The target is an SCP2 domain-containing protein from a Hadesarchaea archaeon.

Target sequence: MKEFLKAVPDLLSKMVEKMETLNLASFVREVPQASSKFLDVLWEGLGVLAEEDPEIRKKMEEMGALIVNFKATDSPMVGHFKVSGGQLSGGGKGVMTADLTVFASTADLVGLLTGKVDPIWGALTGRYKVEGKVADAMRLAPLMKLLPKLLVKRGGSEGKVL

Starting minibinder: MEELKRELEEIREEVLRLKSPGDKDGEKMLELIQDVREAIEKIIEEEPDPEKAEERVREIVDFARDGLQLYEFIKRIRRAREEAASQ

Folding the sequences together gives this model.
Amino acid sequence: MKEFLKAVPDLLSKMVEKMETLNLASFVREVPQASSKFLDVLWEGLGVLAEEDPEIRKKMEEMGALIVNFKATDSPMVGHFKVSGGQLSGGGKGVMTADLTVFASTADLVGLLTGKVDPIWGALTGRYKVEGKVADAMRLAPLMKLLPKLLVKRGGSEGKVL
Amino acid sequence: MEELKRELEEIREEVLRLKSPGDKDGEKMLELIQDVREAIEKIIEEEPDPEKAEERVREIVDFARDGLQLYEFIKRIRRAREEAASQ
Repeated sequence: MKEFLKAVPDLLSKMVEKMETLNLASFVREVPQASSKFLDVLWEGLGVLAEEDPEIRKKMEEMGALIVNFKATDSPMVGHFKVSGGQLSGGGKGVMTADLTVFASTADLVGLLTGKVDPIWGALTGRYKVEGKVADAMRLAPLMKLLPKLLVKRGGSEGKVL
Repeated sequence: MEELKRELEEIREEVLRLKSPGDKDGEKMLELIQDVREAIEKIIEEEPDPEKAEERVREIVDFARDGLQLYEFIKRIRRAREEAASQ
């Protein structure tokens, strides 16, 4: 378990580099059904990573329940993620029960996941738009700051976010 | 192009090797691979420039391989959890 977990951030970092290019938007446009299924598997993997990190689990437990849809403005990419009971899940479809919906370009949605787009600064500079109740939206930025931590290399950090 | 089709089949074979009965992530991966296979045939039919067709196919096969790597990760962690729980 521990040795395998050390390799996981390197794998995800390589995938993130690919996702941060126009290739993801092209993939979504080319094969939208496959991209939805890819997102289902991606969020399953992120949920498994979140379960393996006690500090992140504790912070998600303290956050309470929040369901967030995301919709790209420049591709057909849609999906959601959910925090409930300290667990992270999500998928490649929007859900009717969402508390919030985030609109951004495909690249900015990936950047929010990876930490390349700061949730507070990104909102102030118009990198993304949030629809939903203000009280729920105020919890979005702390939640989005937790997601990039799942992607940080666990052994040999140089203090730089990838 | 035949190498890219073979690569996709190799990805499918690996999913089948890893998949357990009732494994929803494995089922999702097989569906994704089928969607990619169908997209390859459509690209070949619709794209007249063979170099552009091959580039488009390479990109979507690469995403299928990324999906396989995520699936392998999920399976390995779940197997490790099951082994720890049985001890």

Every structure and binding outcome here comes from computation rather than experiment.

## Candidate 1

Problem: How do the binder substitutions Met29Lys, Gly67Ala, Leu70Arg and Arg78Pro affect the starting design?

Solution: Predicted binding is much weaker, and the starting design remains the incumbent. The variant cannot be placed reliably on the target. Met29 had rested on target Val41, and Leu70 against Met15, Phe38, Val41 and Leu42, so charges probably suit these greasy sites poorly. Proline removes a salt bridge to target Glu44 and may disrupt helix 3. No single culprit is isolated.

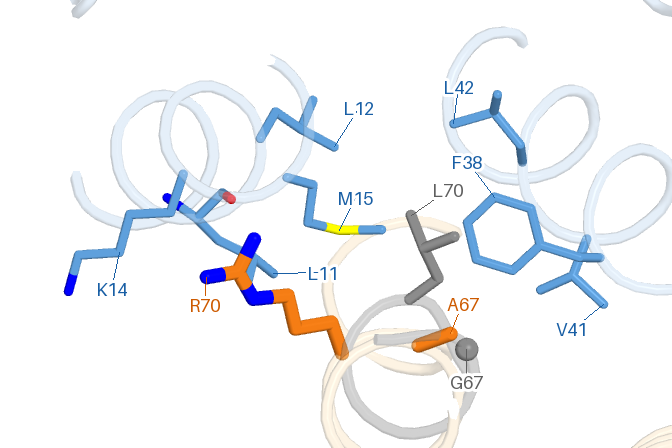
Leu70Arg and Gly67Ala, laid onto the earlier pose near target Met15, Phe38 and Val41, with old side chains gray, new ones orange and target residues blue. The close-ups each come from a single predicted structure, whose polar contacts are dashed; a bond that most other predictions lack is treated as absent in the text.

## Candidate 2

Problem: What does Ile77Leu do in helix 3?

Solution: The candidate is predicted to bind more weakly and is dropped. Leucine keeps target Phe4 and Val48 but trades Glu52 for Leu49, while binder Asp35 loses a hydrogen bond to the backbone of target Ala34. Both side chains are hydrophobic, so shape may be what matters.

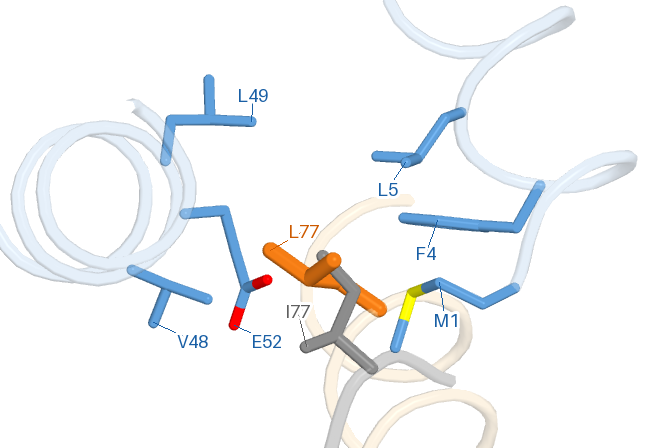
Ile77Leu beside target Phe4, Val48, Leu49 and Glu52.

## Candidate 3

Problem: How does Asp25Ile fare in helix 2?

Solution: It is predicted to bind more tightly and becomes the incumbent. Aspartate sat close to the like charge of target Glu44. Isoleucine touches both Glu44 and Val41, probably replacing repulsion with useful nonpolar contact.

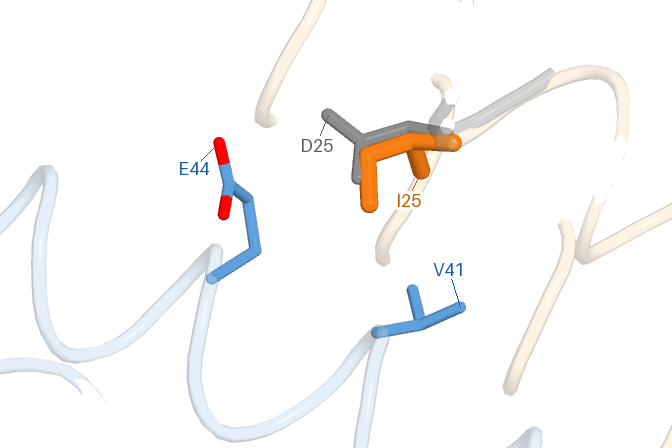
Asp25Ile with target Val41 and Glu44.

## Candidate 4

Problem: What follows from Glu31Asp in helix 2?

Solution: Predicted binding hardly changes, so the incumbent stays. Either acid lies against target Lys37, and the shorter one appears to serve equally well.

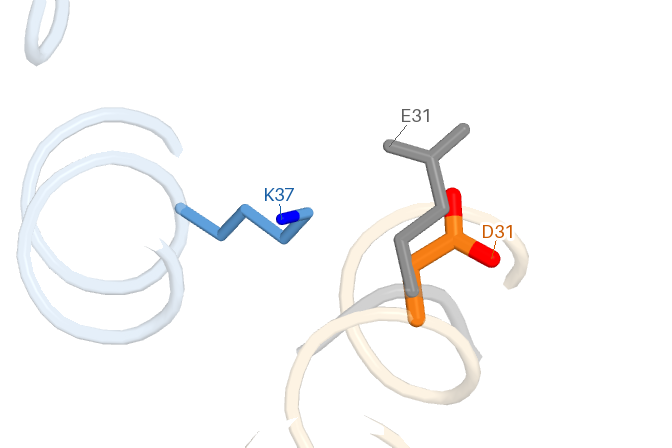
Glu31Asp next to target Lys37.

## Candidate 5

Problem: What about Glu59Asp in helix 3?

Solution: The candidate is expected to bind about as tightly and is not kept. Both side chains only graze target Leu22, so there is apparently little to gain or lose.

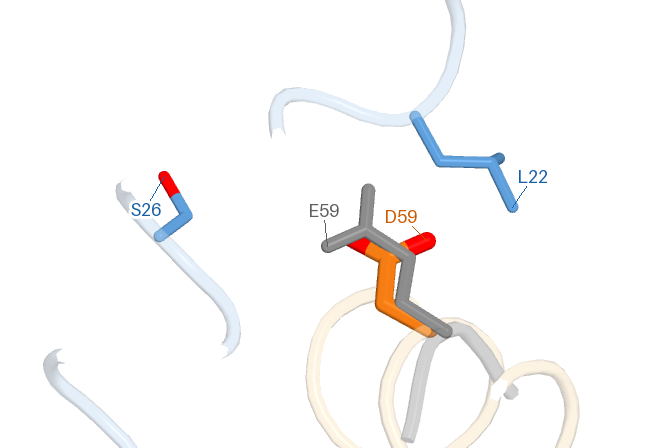
Glu59Asp near target Leu22 and Ser26.

## Candidate 6

Problem: How do Glu31Asp, Ile60Val, Gln69Val and Ile74Val act together?

Solution: Tighter binding is predicted, and all four enter the incumbent. Asp31 still meets target Lys37. Val60 keeps target Phe27 but leaves Val31, Val74 keeps target Glu44 but leaves Gly45, and position 69 remains peripheral. Elsewhere, binder Phe63 gains target Ala34, and binder Phe73 gains target Val48. Smaller side chains may let these rings settle closer, though the contacts do not clearly explain the gain or single out a substitution.

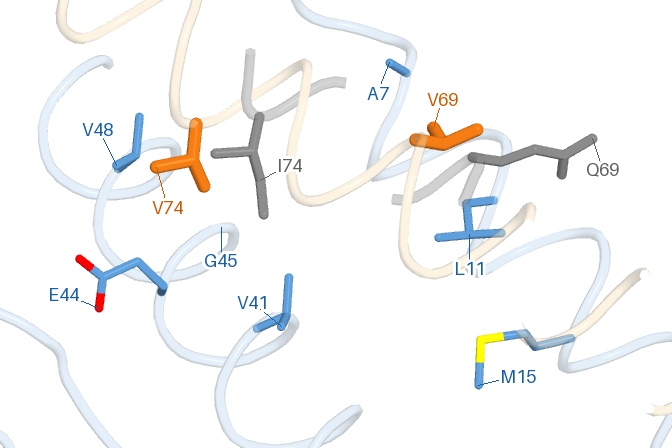
Ile74Val and Gln69Val with target Ala7, Leu11, Met15, Glu44 and Gly45.

## Candidate 7

Problem: What comes of Asp62Trp, Gly67Tyr, Arg76Phe and Ile77Leu?

Solution: This set is predicted to bind far more weakly and is discarded. Trp62 finds no lasting partner, Phe76 meets target Phe4 as arginine did, and Leu77 moves from Phe4 and Leu5 toward Val8 and Leu49. Tyr67 presses on target Phe38, which glycine only brushed. The binder shifts, and its Leu32 loses Phe38. Crowding at position 67 is plausible, but Ile77Leu was also unfavorable alone.

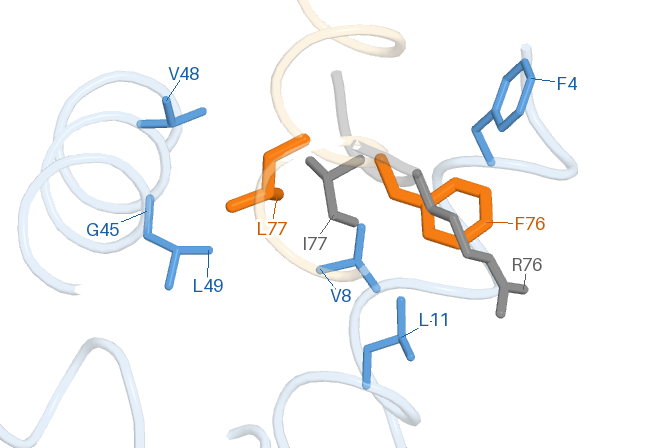
Ile77Leu and Arg76Phe near target Phe4, Val8 and Val48, with the old binder laid onto the new pose.

## Candidate 8

Problem: What is the effect of Ala84Glu, near the end of helix 3?

Solution: Predicted affinity stays about level, and the incumbent stands. Neither residue keeps steady contact with the target, so the added charge probably faces solvent.

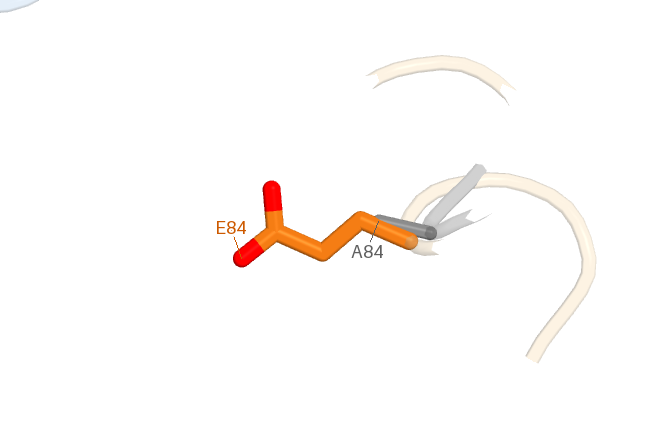
Ala84Glu, with no target residue close enough to be drawn.

## Candidate 9

Problem: How does Ile43Val in helix 2 compare with the incumbent?

Solution: The two are predicted to bind similarly, so isoleucine stays. The shorter valine no longer reaches target Glu30, which suggests that this contact contributes little.

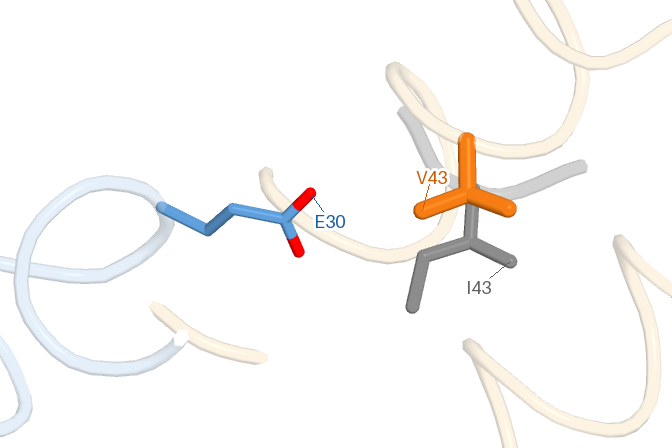
Ile43Val beside target Glu30.

## Candidate 10

Problem: What happens with Asp35Phe, Phe63Tyr, Arg76Ile and Ala80Leu?

Solution: Much weaker binding is predicted, and none is kept. No dependable binding arrangement emerges. Phenylalanine cannot reproduce Asp35's salt bridge to target Lys37, and Tyr63 adds a hydroxyl to a ring that lay against target Phe27 and Phe38. Either could be costly, but the changes at position 76, by target Phe4, and at the previously unengaged position 80 cannot be excluded.

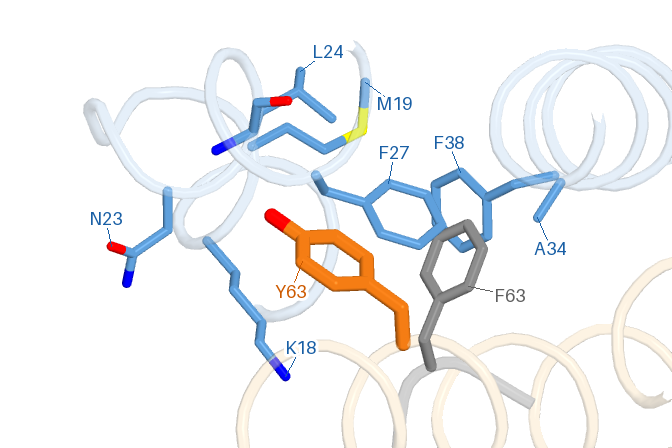
Phe63Tyr among target Leu24, Phe27, Ala34 and Phe38.

## Candidate 11

Problem: How do Lys28Ala, Glu59Tyr, Phe73Tyr and Arg78Glu fare?

Solution: The incumbent stays, as this candidate is predicted to bind far more weakly. Its placement on the target is uncertain. Ala28 cannot form lysine's salt bridge to target Asp40, and Glu78 would face the like charge of target Glu44. Tyr73 brings a hydroxyl to the nonpolar patch around target Val8, Val48 and Leu49, while Tyr59 adds bulk at the rim. Several may share the blame.

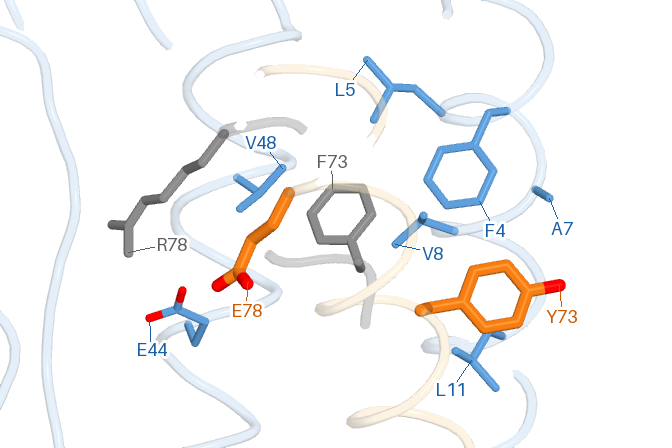
Phe73Tyr and Arg78Glu with target Leu5, Val8, Glu44 and Val48.

## Candidate 12

Problem: What results from Ile25Ala, Ile43Arg, Asp66Tyr and Phe73Ser?

Solution: Predicted binding weakens sharply, and the set is rejected. Arg43 gains a salt bridge to target Glu30, while Tyr66 gives up one to target Lys18 but lies against it, Met15 and Phe38. Ala25 scarcely reaches target Val41, and Ser73 retains only Val8 from the broad target patch that phenylalanine covered. Lost hydrophobic packing is a likely cause, though untested on its own.

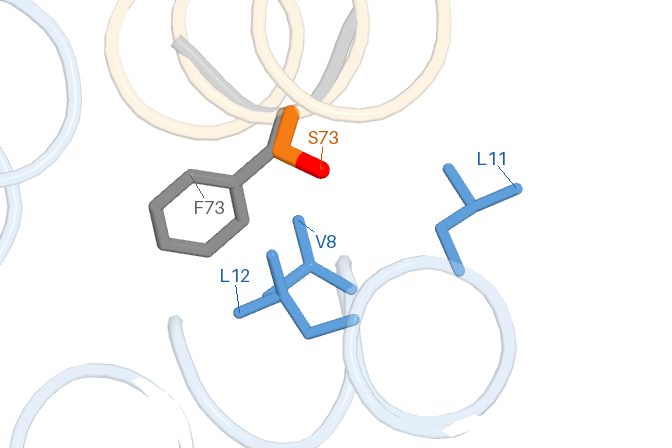
Phe73Ser near target Val8, Leu11 and Leu12, with the old binder laid onto the new pose.

## Candidate 13

Problem: What do Lys24Phe, Lys28Arg, Val74Ile and Arg78Gln do together?

Solution: They are predicted to make the design bind more weakly and are not adopted. Position 24 stays clear of the target, Arg28 preserves the salt bridge to target Asp40, and Ile74 regains target Gly45. Neutral Gln78 loses the salt bridge to target Glu44, a plausible but unproven cause.

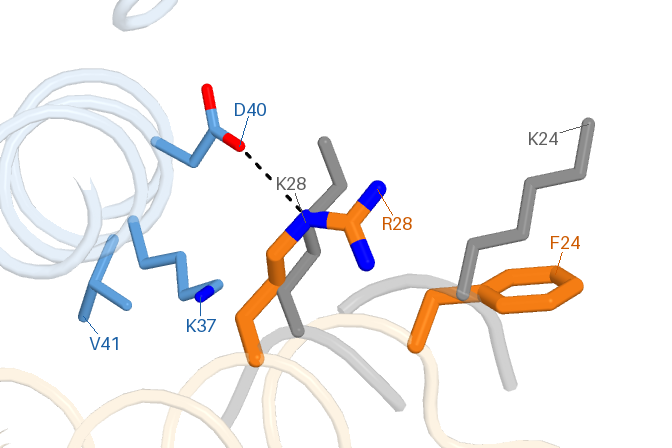
Lys28Arg and Lys24Phe, shown with target Lys37, Asp40 and Val41.

## Candidate 14

Problem: What does Arg56Gln do in helix 3?

Solution: It is predicted to bind much more weakly, so arginine stays. Arg56 formed a salt bridge with target Glu30, whereas the shorter, uncharged glutamine holds no steady contact. Binder Asp35 also loses its hydrogen bond to target Ala34. The charge pair probably anchors this end of the interface.

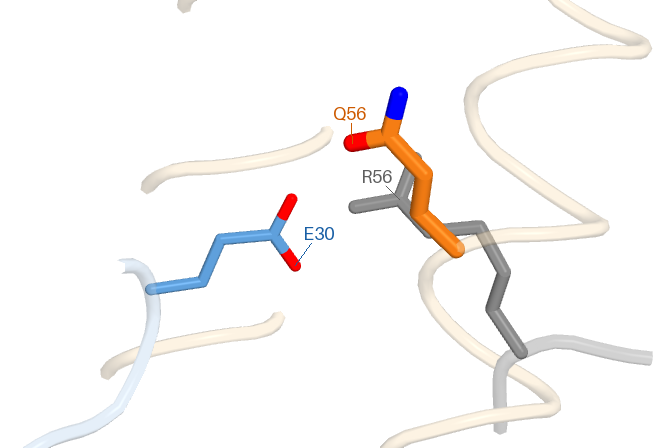
Arg56Gln opposite target Glu30.

## Candidate 15

Problem: How does Asp66Leu fare in helix 3?

Solution: This candidate is predicted to bind more tightly and takes over as the incumbent. Aspartate formed a salt bridge with target Lys18 but also lay against nonpolar Leu11 and Phe38. Leucine nestles among target Met15, Lys18, Met19, Leu22 and Phe38. Covering this largely greasy site seems to outweigh losing both the bridge and binder Asp35's hydrogen bond.

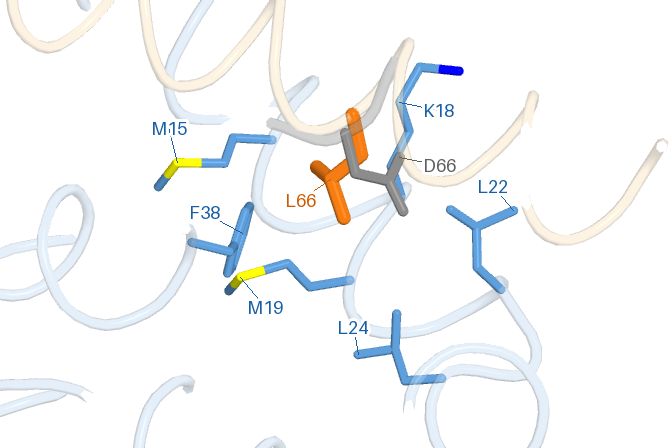
Asp66Leu among target Met15, Lys18, Met19, Leu22 and Phe38, with the old binder laid onto the new pose.

## Candidate 16

Problem: What follows from Val60Tyr in helix 3?

Solution: Far weaker binding is predicted, and valine stays. Tyrosine keeps target Phe27 and Val31 and replaces packing on Glu30 with a hydrogen bond. However, binder Ile43 loses target Glu30, and binder Glu59 loses a hydrogen bond to target Ser26. The ring may be too bulky for a site that accepts valine or isoleucine.

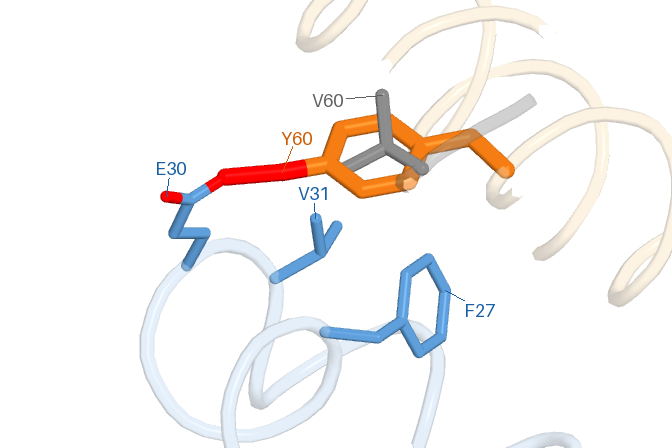
Val60Tyr with target Phe27, Glu30 and Val31.

## What the predictions favor

Candidate 15 is the best overall, carrying Asp25Ile, Glu31Asp, Ile60Val, Asp66Leu, Gln69Val and Ile74Val. Its interface is modelled with confidence, and it is predicted to bind far more tightly than the starting design.

Final sequence: MEELKRELEEIREEVLRLKSPGDKIGEKMLDLIQDVREAIEKIIEEEPDPEKAEERVREVVDFARLGLVLYEFVKRIRRAREEAASQ

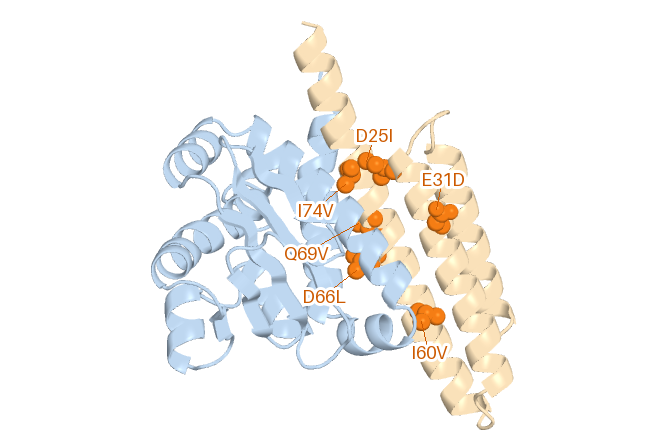
The final complex, with the target pale blue, the binder pale orange and side chains that differ from the start as orange spheres.

The predictions favor a hydrophobic stripe along binder helix 3. Phe63, Leu66 and Leu70 surround target Phe38, while Phe73 and Ile77 cover target Val8 and Leu49. Helix 2 adds Leu32 on target Phe38 and Ile25 on target Val41. Single substitutions support nonpolar side chains over aspartate at binder positions 25 and 66, isoleucine over leucine at 77, and a compact residue at 60.

Around this core, the predictions favor complementary charges, most clearly binder Arg56 against target Glu30. Binder Lys28, Asp35 and Arg78 pair with target Asp40, Lys37 and Glu44 respectively, though these were changed only in groups. Binder positions 31, 43 and 59 tolerate shortening, and 84 accepts a charge.

The models argue against an acid beside target Glu44, a neutralized binder position 56 and a large ring at 60. With less certainty, they also disfavor polar groups at binder positions 63, 70 and 73, bulk at 67 and proline within helix 3.